Side-chain replacements in a minibinder against a GIY-YIG domain-containing protein

The target, a GIY-YIG domain-containing protein: MGWVYILECSDATLYVGSTSALAQRFEQHQRGEGAAYTRRRLPVRLIWCARFDRISEAFAFEKKVQGWSRAKKLALIEGRYDSGLWARGVKPSRMHIRTDHLPTITPW

The starting 79-residue minibinder: GPEPVFARADQIVAEYKAAGKEDLAHRFGVYANAVKDVFAEPISKAERRKELKALKDGFGANPDLKPDVEAIYKLLMAL

Predicted structure:
């Protein structure tokens, strides 16, 4: 099981990552023990996540999304999935978007 | 089989943790788990080697991980 997630940083930039343990990794970022990028841009906010059956699938999707423009990342976050820009190579049915569950990972 | 290589990858995660390198420990742990996922897939050897190379290239783009990622990759290709 794996996750892809998007953080909104203090400078409004977007950070994309993948993990096998979303709650632990998000807490790590918040403590300044995550990536150097997010450490320099605290506080961070978890604004999107999706669960994958396998971490290798999550990583592949993370790499794809990291190459996207800001506009495409925002479209993903806002649930605009039927654009032709990502129809090939990614099967949304294997990705379980959990934007309505964000508070269960971070009570604050 | 690949299990000794998996054990070596888990040891490398522990070495990062022991050195206080929590971000690298996490990132290498994700790589190690992704390698295990590839071996669990019902795919051909040729397809597996292609996926393992993609993981090596992706995780090896981080210069702090690159030597350890490549060391594991070399062991995997020897299988």
């Amino acid at each position: 099981m794996g996750w892809v997630y998007i953080l909104e940083c203090s400078d409004a930039t977007l950070y994309v990552g993948s993990t096998s343990a979303l709650a632990q990794r998000f807490e790590q970022h918040q403590r300044g023990e995550g990536a150097a990028y997010t450490r320099r841009r605290l506080p961070v906010r978890l604004i999107w996540c999706a669960r994958f059956d396998r971490i290798s699938e999550a990583f592949a999707f993370e790499k794809k999304v990291q190459g996207w423009s800001r506009a495409k990342k925002l479209a993903l976050i806002e649930g605009r999935y039927d654009s032709g820009l990502w129809a090939r190579g990614v099967k949304p049915s294997r990705m379980h978007i959990r934007t309505d569950h964000l508070p269960t990972i971070t009570p604050w | 089989g690949p299990e000794p290589v998996f054990a070596r990858a888990d040891q490398i995660v522990a070495e990062y943790k022991a050195a206080g390198k929590e971000d690298l420990a996490h990132r290498f742990g994700v790589y190690a788990n992704a390698v295990k996922d590839v071996f669990a897939e019902p795919i051909s050897k040729a397809e597996r080697r292609k996926e393992l190379k993609a993981l090596k290239d992706g995780f090896g783009a981080n210069p702090d991980l690159k030597p350890d990622v490549e060391a594991i990759y070399k062991l995997l290709m020897a299988l």

Binder helix 2 ran from a polar patch around target Y15, R25 and Q28 to target R54, I55 and S56, while helix 3 rested against target F59. Nothing was measured, and every structure and outcome here is a computed prediction. Replacements are always in the binder, and each mutant was compared with the parent sequence, meaning the best design up to that point.

E22M/A40W changed two helix 2 residues: E22 had a backbone hydrogen bond to target Q28, and A40 had no consistent partner. The pair was expected to weaken the complex greatly. No reliable binding mode emerged, leaving the cause open.

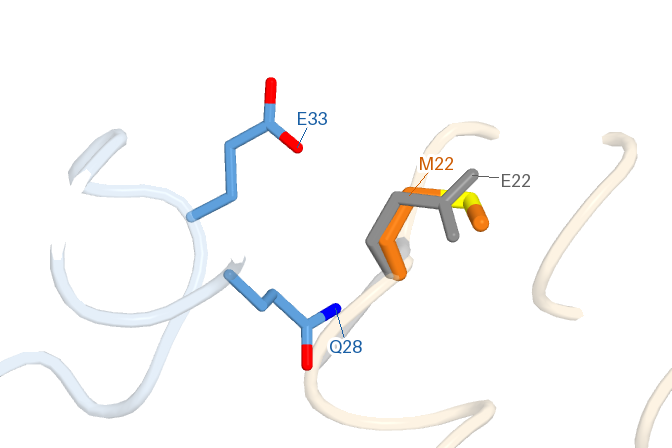
E22M overlaid on the parent pose near target Q28 and E33, with the old side chain gray, the new one orange and target residues blue. The close-ups each come from a single predicted structure, whose polar contacts are dashed; a bond that most other predictions lack is treated as absent in the text.

E22S/E41M combined a serine beside target Q28 with a replacement of loop residue E41, which formed a salt bridge with target R54. This mutant was predicted to bind less strongly than the parent sequence. Its placement was uncertain, but losing the charge pair plausibly contributed.

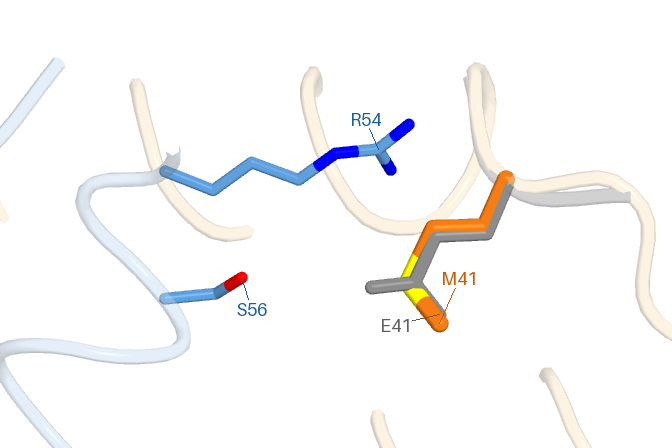
E41M overlaid on the parent pose near target R54 and S56.

D23H/D37L replaced two helix 2 aspartates. D23 paired with target R25, and D37 hydrogen-bonded to the backbone of target I55 and S56. The computed call was much worse. The complex was poorly defined, perhaps because neither new side chain supplies a carboxylate for those partners.

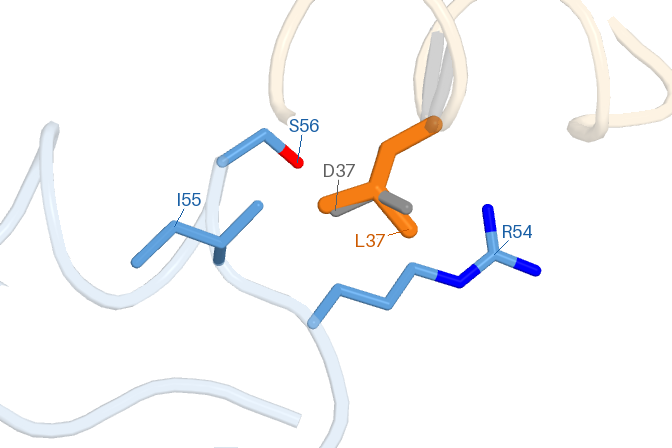
D37L overlaid on the parent pose near target R54, I55 and S56.

E22R/G58S altered the neighbor of target Q28 and a helix 3 glycine that grazed target F59. The model estimated that this sharply diminished binding. It gave no dependable geometry, so the charge reversal and the added bulk both remained suspects.

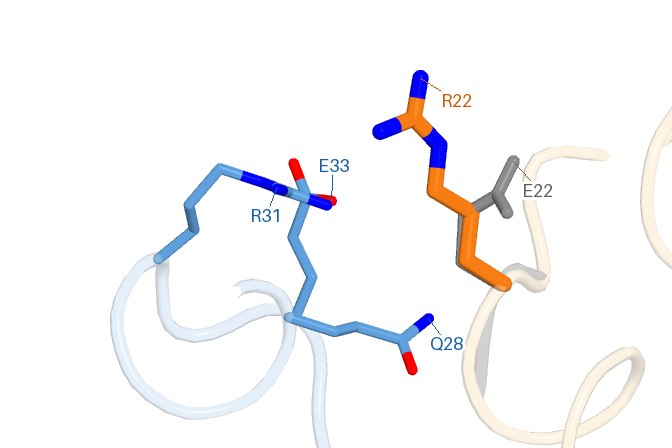
E22R overlaid on the parent pose near target Q28, R31 and E33.

V30D/A34L changed the middle of helix 2, where V30 lay against target I55 and A34 against target S56. Predicted association was disfavored relative to the parent sequence. The binder had no clear placement; burying a charge beside isoleucine or crowding in a leucine could each be costly.

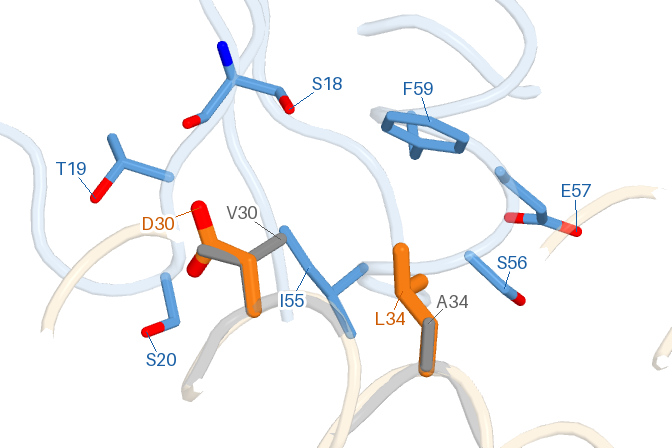
V30D/A34L overlaid on the parent pose near target S20, I55, S56 and F59.

D23N/H26R replaced two partners of target R25, with H26 on helix 2 also hydrogen-bonding to target T19. A far weaker complex was expected. No trustworthy structure resulted, but removing an acid and adding a base near a target arginine suggests repulsion.

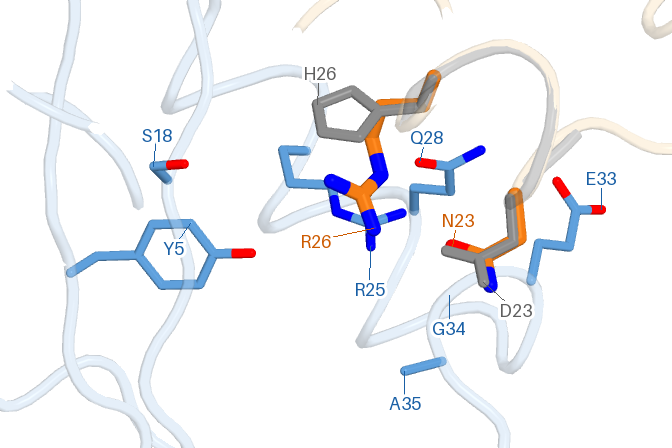
D23N/H26R overlaid on the parent pose near target R25, Q28, G34 and A35.

R27K/L55R involved both helices: R27 hydrogen-bonded to target Y15, and L55 leaned on target F59. Modelled binding was much weaker than for the parent sequence, with no settled arrangement. Lysine may not reproduce arginine's hydrogen bonding, and a charge may fit poorly in leucine's nonpolar contact.

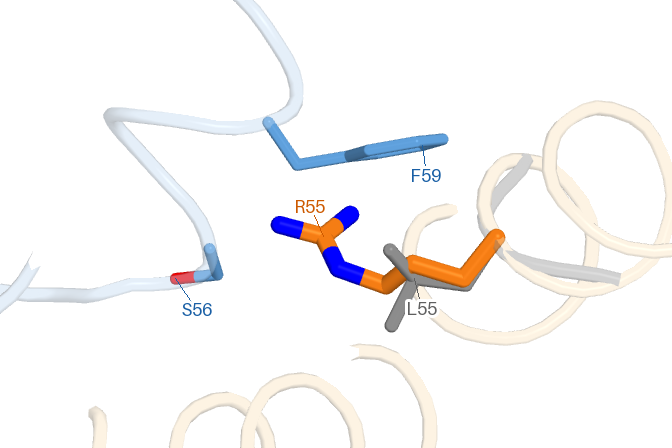
L55R overlaid on the parent pose near target S56 and F59.

D23S/V30R exchanged the aspartate paired with target R25 and the valine against target I55. The prediction came out much worse. The binder could not be placed reliably, possibly reflecting a lost salt bridge, a long charged side chain in a small space, or both.

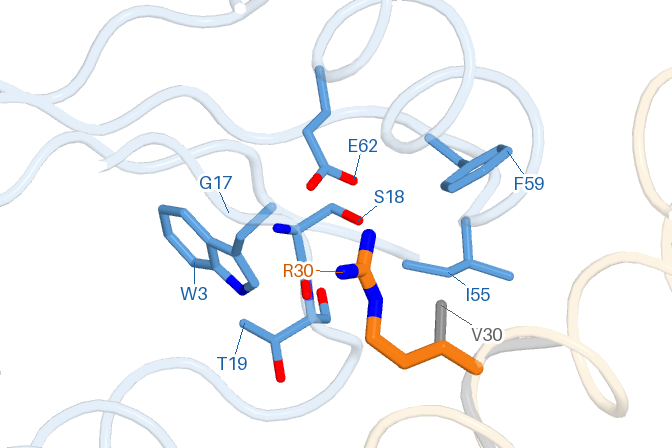
V30R overlaid on the parent pose near target T19, I55 and F59.

E22F/D37E put a ring beside target Q28 and lengthened the acid that contacted target R54, I55 and S56. The model estimated that this boosted binding, and the mutant became the parent sequence. F22 kept the backbone hydrogen bond and added packing against target E33. E37 hydrogen-bonded to the backbone of target M1 and I55 and lay against target R54 and I55. Either the ring's surface or the acid's reach could explain the gain.

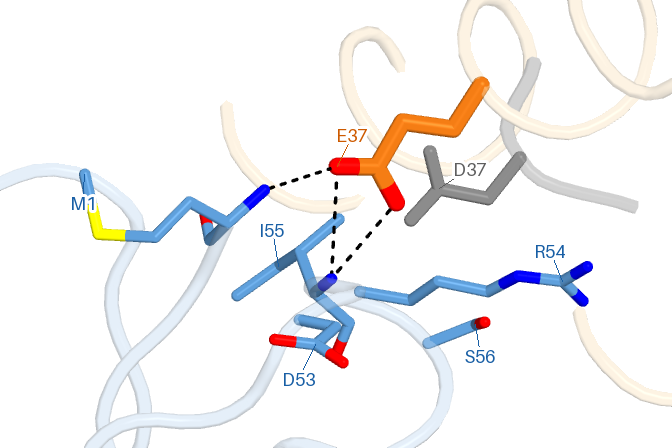
D37E with target M1, R54, I55 and S56.

R27K/G58A changed the hydrogen-bond partner of target Y15 and the glycine skimming target F59. Computed association was strongly disfavored, and the docking was uncertain. Both mutants containing R27K fared badly, hinting that arginine's broad guanidinium group matters, although the replacement was never tested alone.

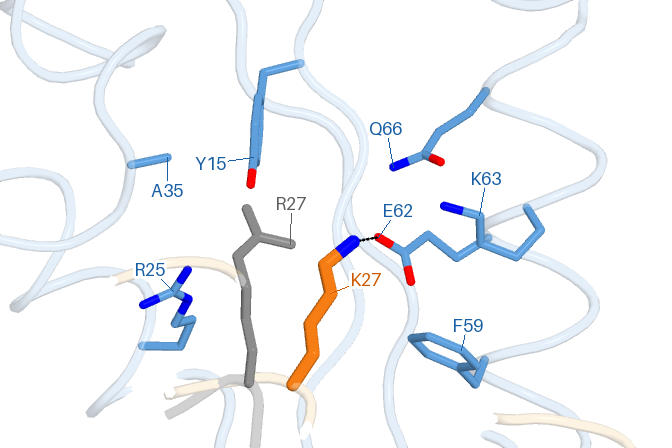
R27K with target Y15, R25 and E62 among the surrounding residues.

F22Y/F59T added a hydroxyl to the ring against target E33 and replaced the binder's own F59, on helix 3, which had packed against target F59. The pair was expected to strengthen the complex greatly, and both replacements entered the parent sequence. Y22 retained the contacts of F22, while T59 only brushed target F59. Binder D23 gained a backbone-to-backbone hydrogen bond with target E33, H26 shifted its packing from target T19 to target Q28, and V30 picked up target S20. E37 lost its bond to target M1 and its packing on target R54. Removing a bulky ring may have let helix 2 settle differently, but the tyrosine could also have contributed.

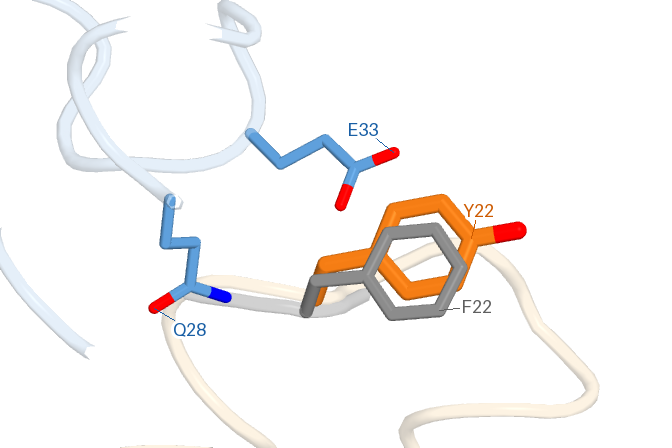
F22Y with target Q28 and E33.

V30S/L55A trimmed V30, now against target S20, I55 and F59, and L55, now against target S56. The mutant was predicted to bind less strongly than the parent sequence. S30 and binder N33 hydrogen-bonded to target S20, but S30 no longer packed against target I55, A55 made only glancing contacts, and binder E51 lost its hydrogen bond to target S56. The new polar contacts apparently did not repay those losses.

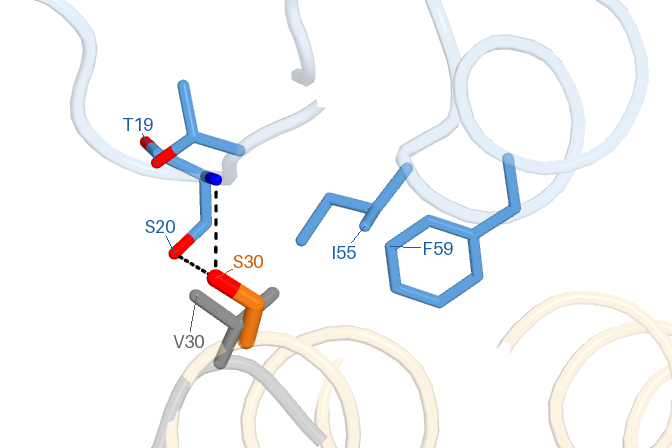
V30S with target T19, S20, I55 and F59.

E51R/G58A changed helix 3, where E51 formed a salt bridge with target R54 and a hydrogen bond to target S56, and G58 just reached target F59. The computed verdict was much worse. A58 now rested on target F59, but R51 had no lasting partner, and binder H26 lost its hydrogen bond to target T19. Charge reversal beside target R54 is a likely cause, though G58A had also appeared in an earlier large loss.

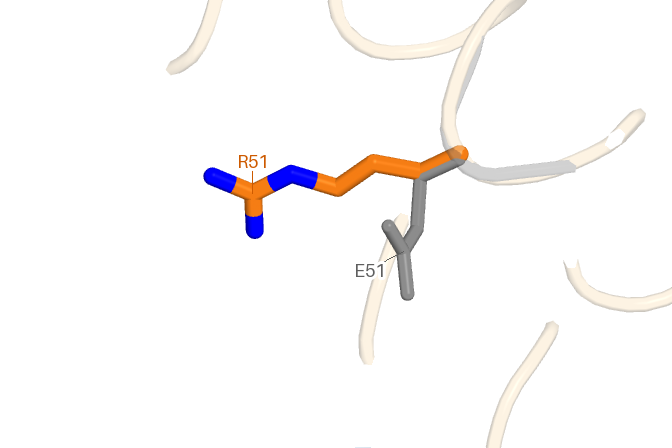
E51R, with the parent binder overlaid on the mutant's pose and no target residue near enough to draw.

R27W/E51Y put aromatics in place of the partner of target Y15 and the acid engaging target R54 and S56. The model estimated a steep drop in binding. No convincing complex formed, presumably because the rings could not substitute for one or both polar interactions.

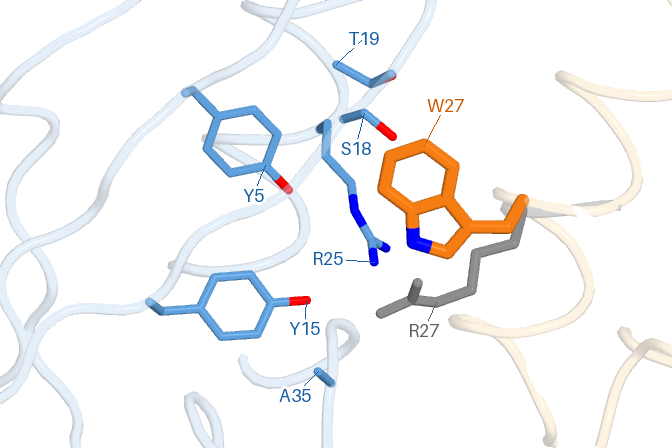
R27W overlaid on the parent pose near target Y5, Y15 and R25.

V30I/L55F enlarged the valine among target S20, I55 and F59 and the leucine on target S56. Predicted association was heavily disfavored relative to the parent sequence. The geometry was unreliable, but since both residues stayed hydrophobic, crowding is a reasonable guess.

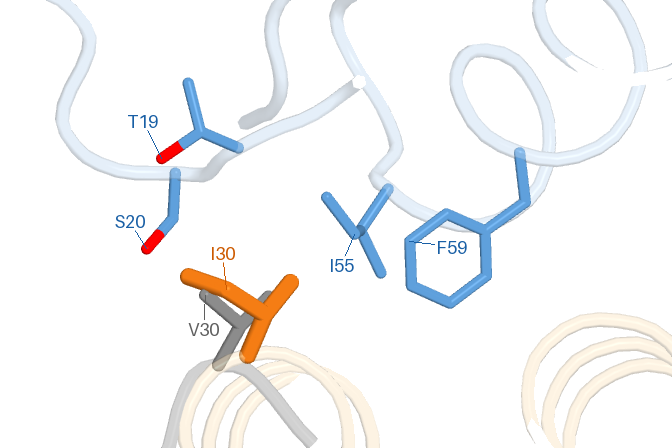
V30I with target T19, S20, I55 and F59.

D23E/E51R lengthened the aspartate that held target R25 and the target's E33 to A35 loop, and reversed the charge facing target R54. This was expected to weaken the complex severely, and no well-defined binding mode remained. E51R had already accompanied a large loss, so the cost of the longer acid is unclear.

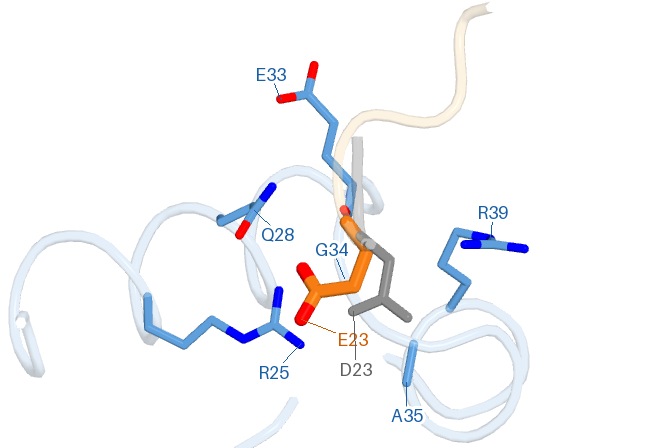
D23E overlaid on the parent pose near target R25, E33, G34 and A35.

The best design overall carried E22Y/D37E/F59T and was predicted to bind far better than the start, with a confidently modelled interface: GPEPVFARADQIVAEYKAAGKYDLAHRFGVYANAVKEVFAEPISKAERRKELKALKDGTGANPDLKPDVEAIYKLLMAL

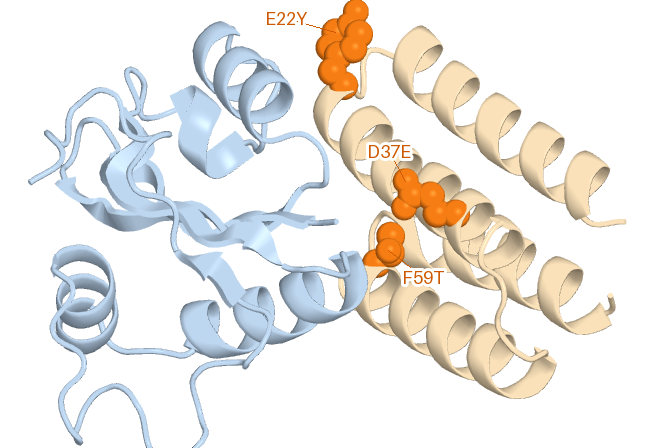
The final complex, with the target pale blue, the binder pale orange and side chains that differ from the start as orange spheres.

Against this target, the predictions favor a binder helix 2 with tyrosine at 22 lying on target E33, aspartate at 23 for target R25 and the nearby loop, histidine at 26 for target T19, and arginine at 27 for target Y15. They favor moderately sized hydrophobic residues in the middle, with V30 against target S20, I55 and F59 and L55 against target S56, plus glutamates at 41 and 51 around target R54. Binder T59 and E37 each arrived in an improved mutant, though neither was a steady contact in the final complex.

The predictions argue against removing the acids facing the target's arginines, placing positive charge at those positions, replacing R27, or making positions 30 and 55 smaller, larger or charged. Every mutant that replaced binder G58 also lost ground. Because all replacements came in pairs, each single-position preference remains an inference.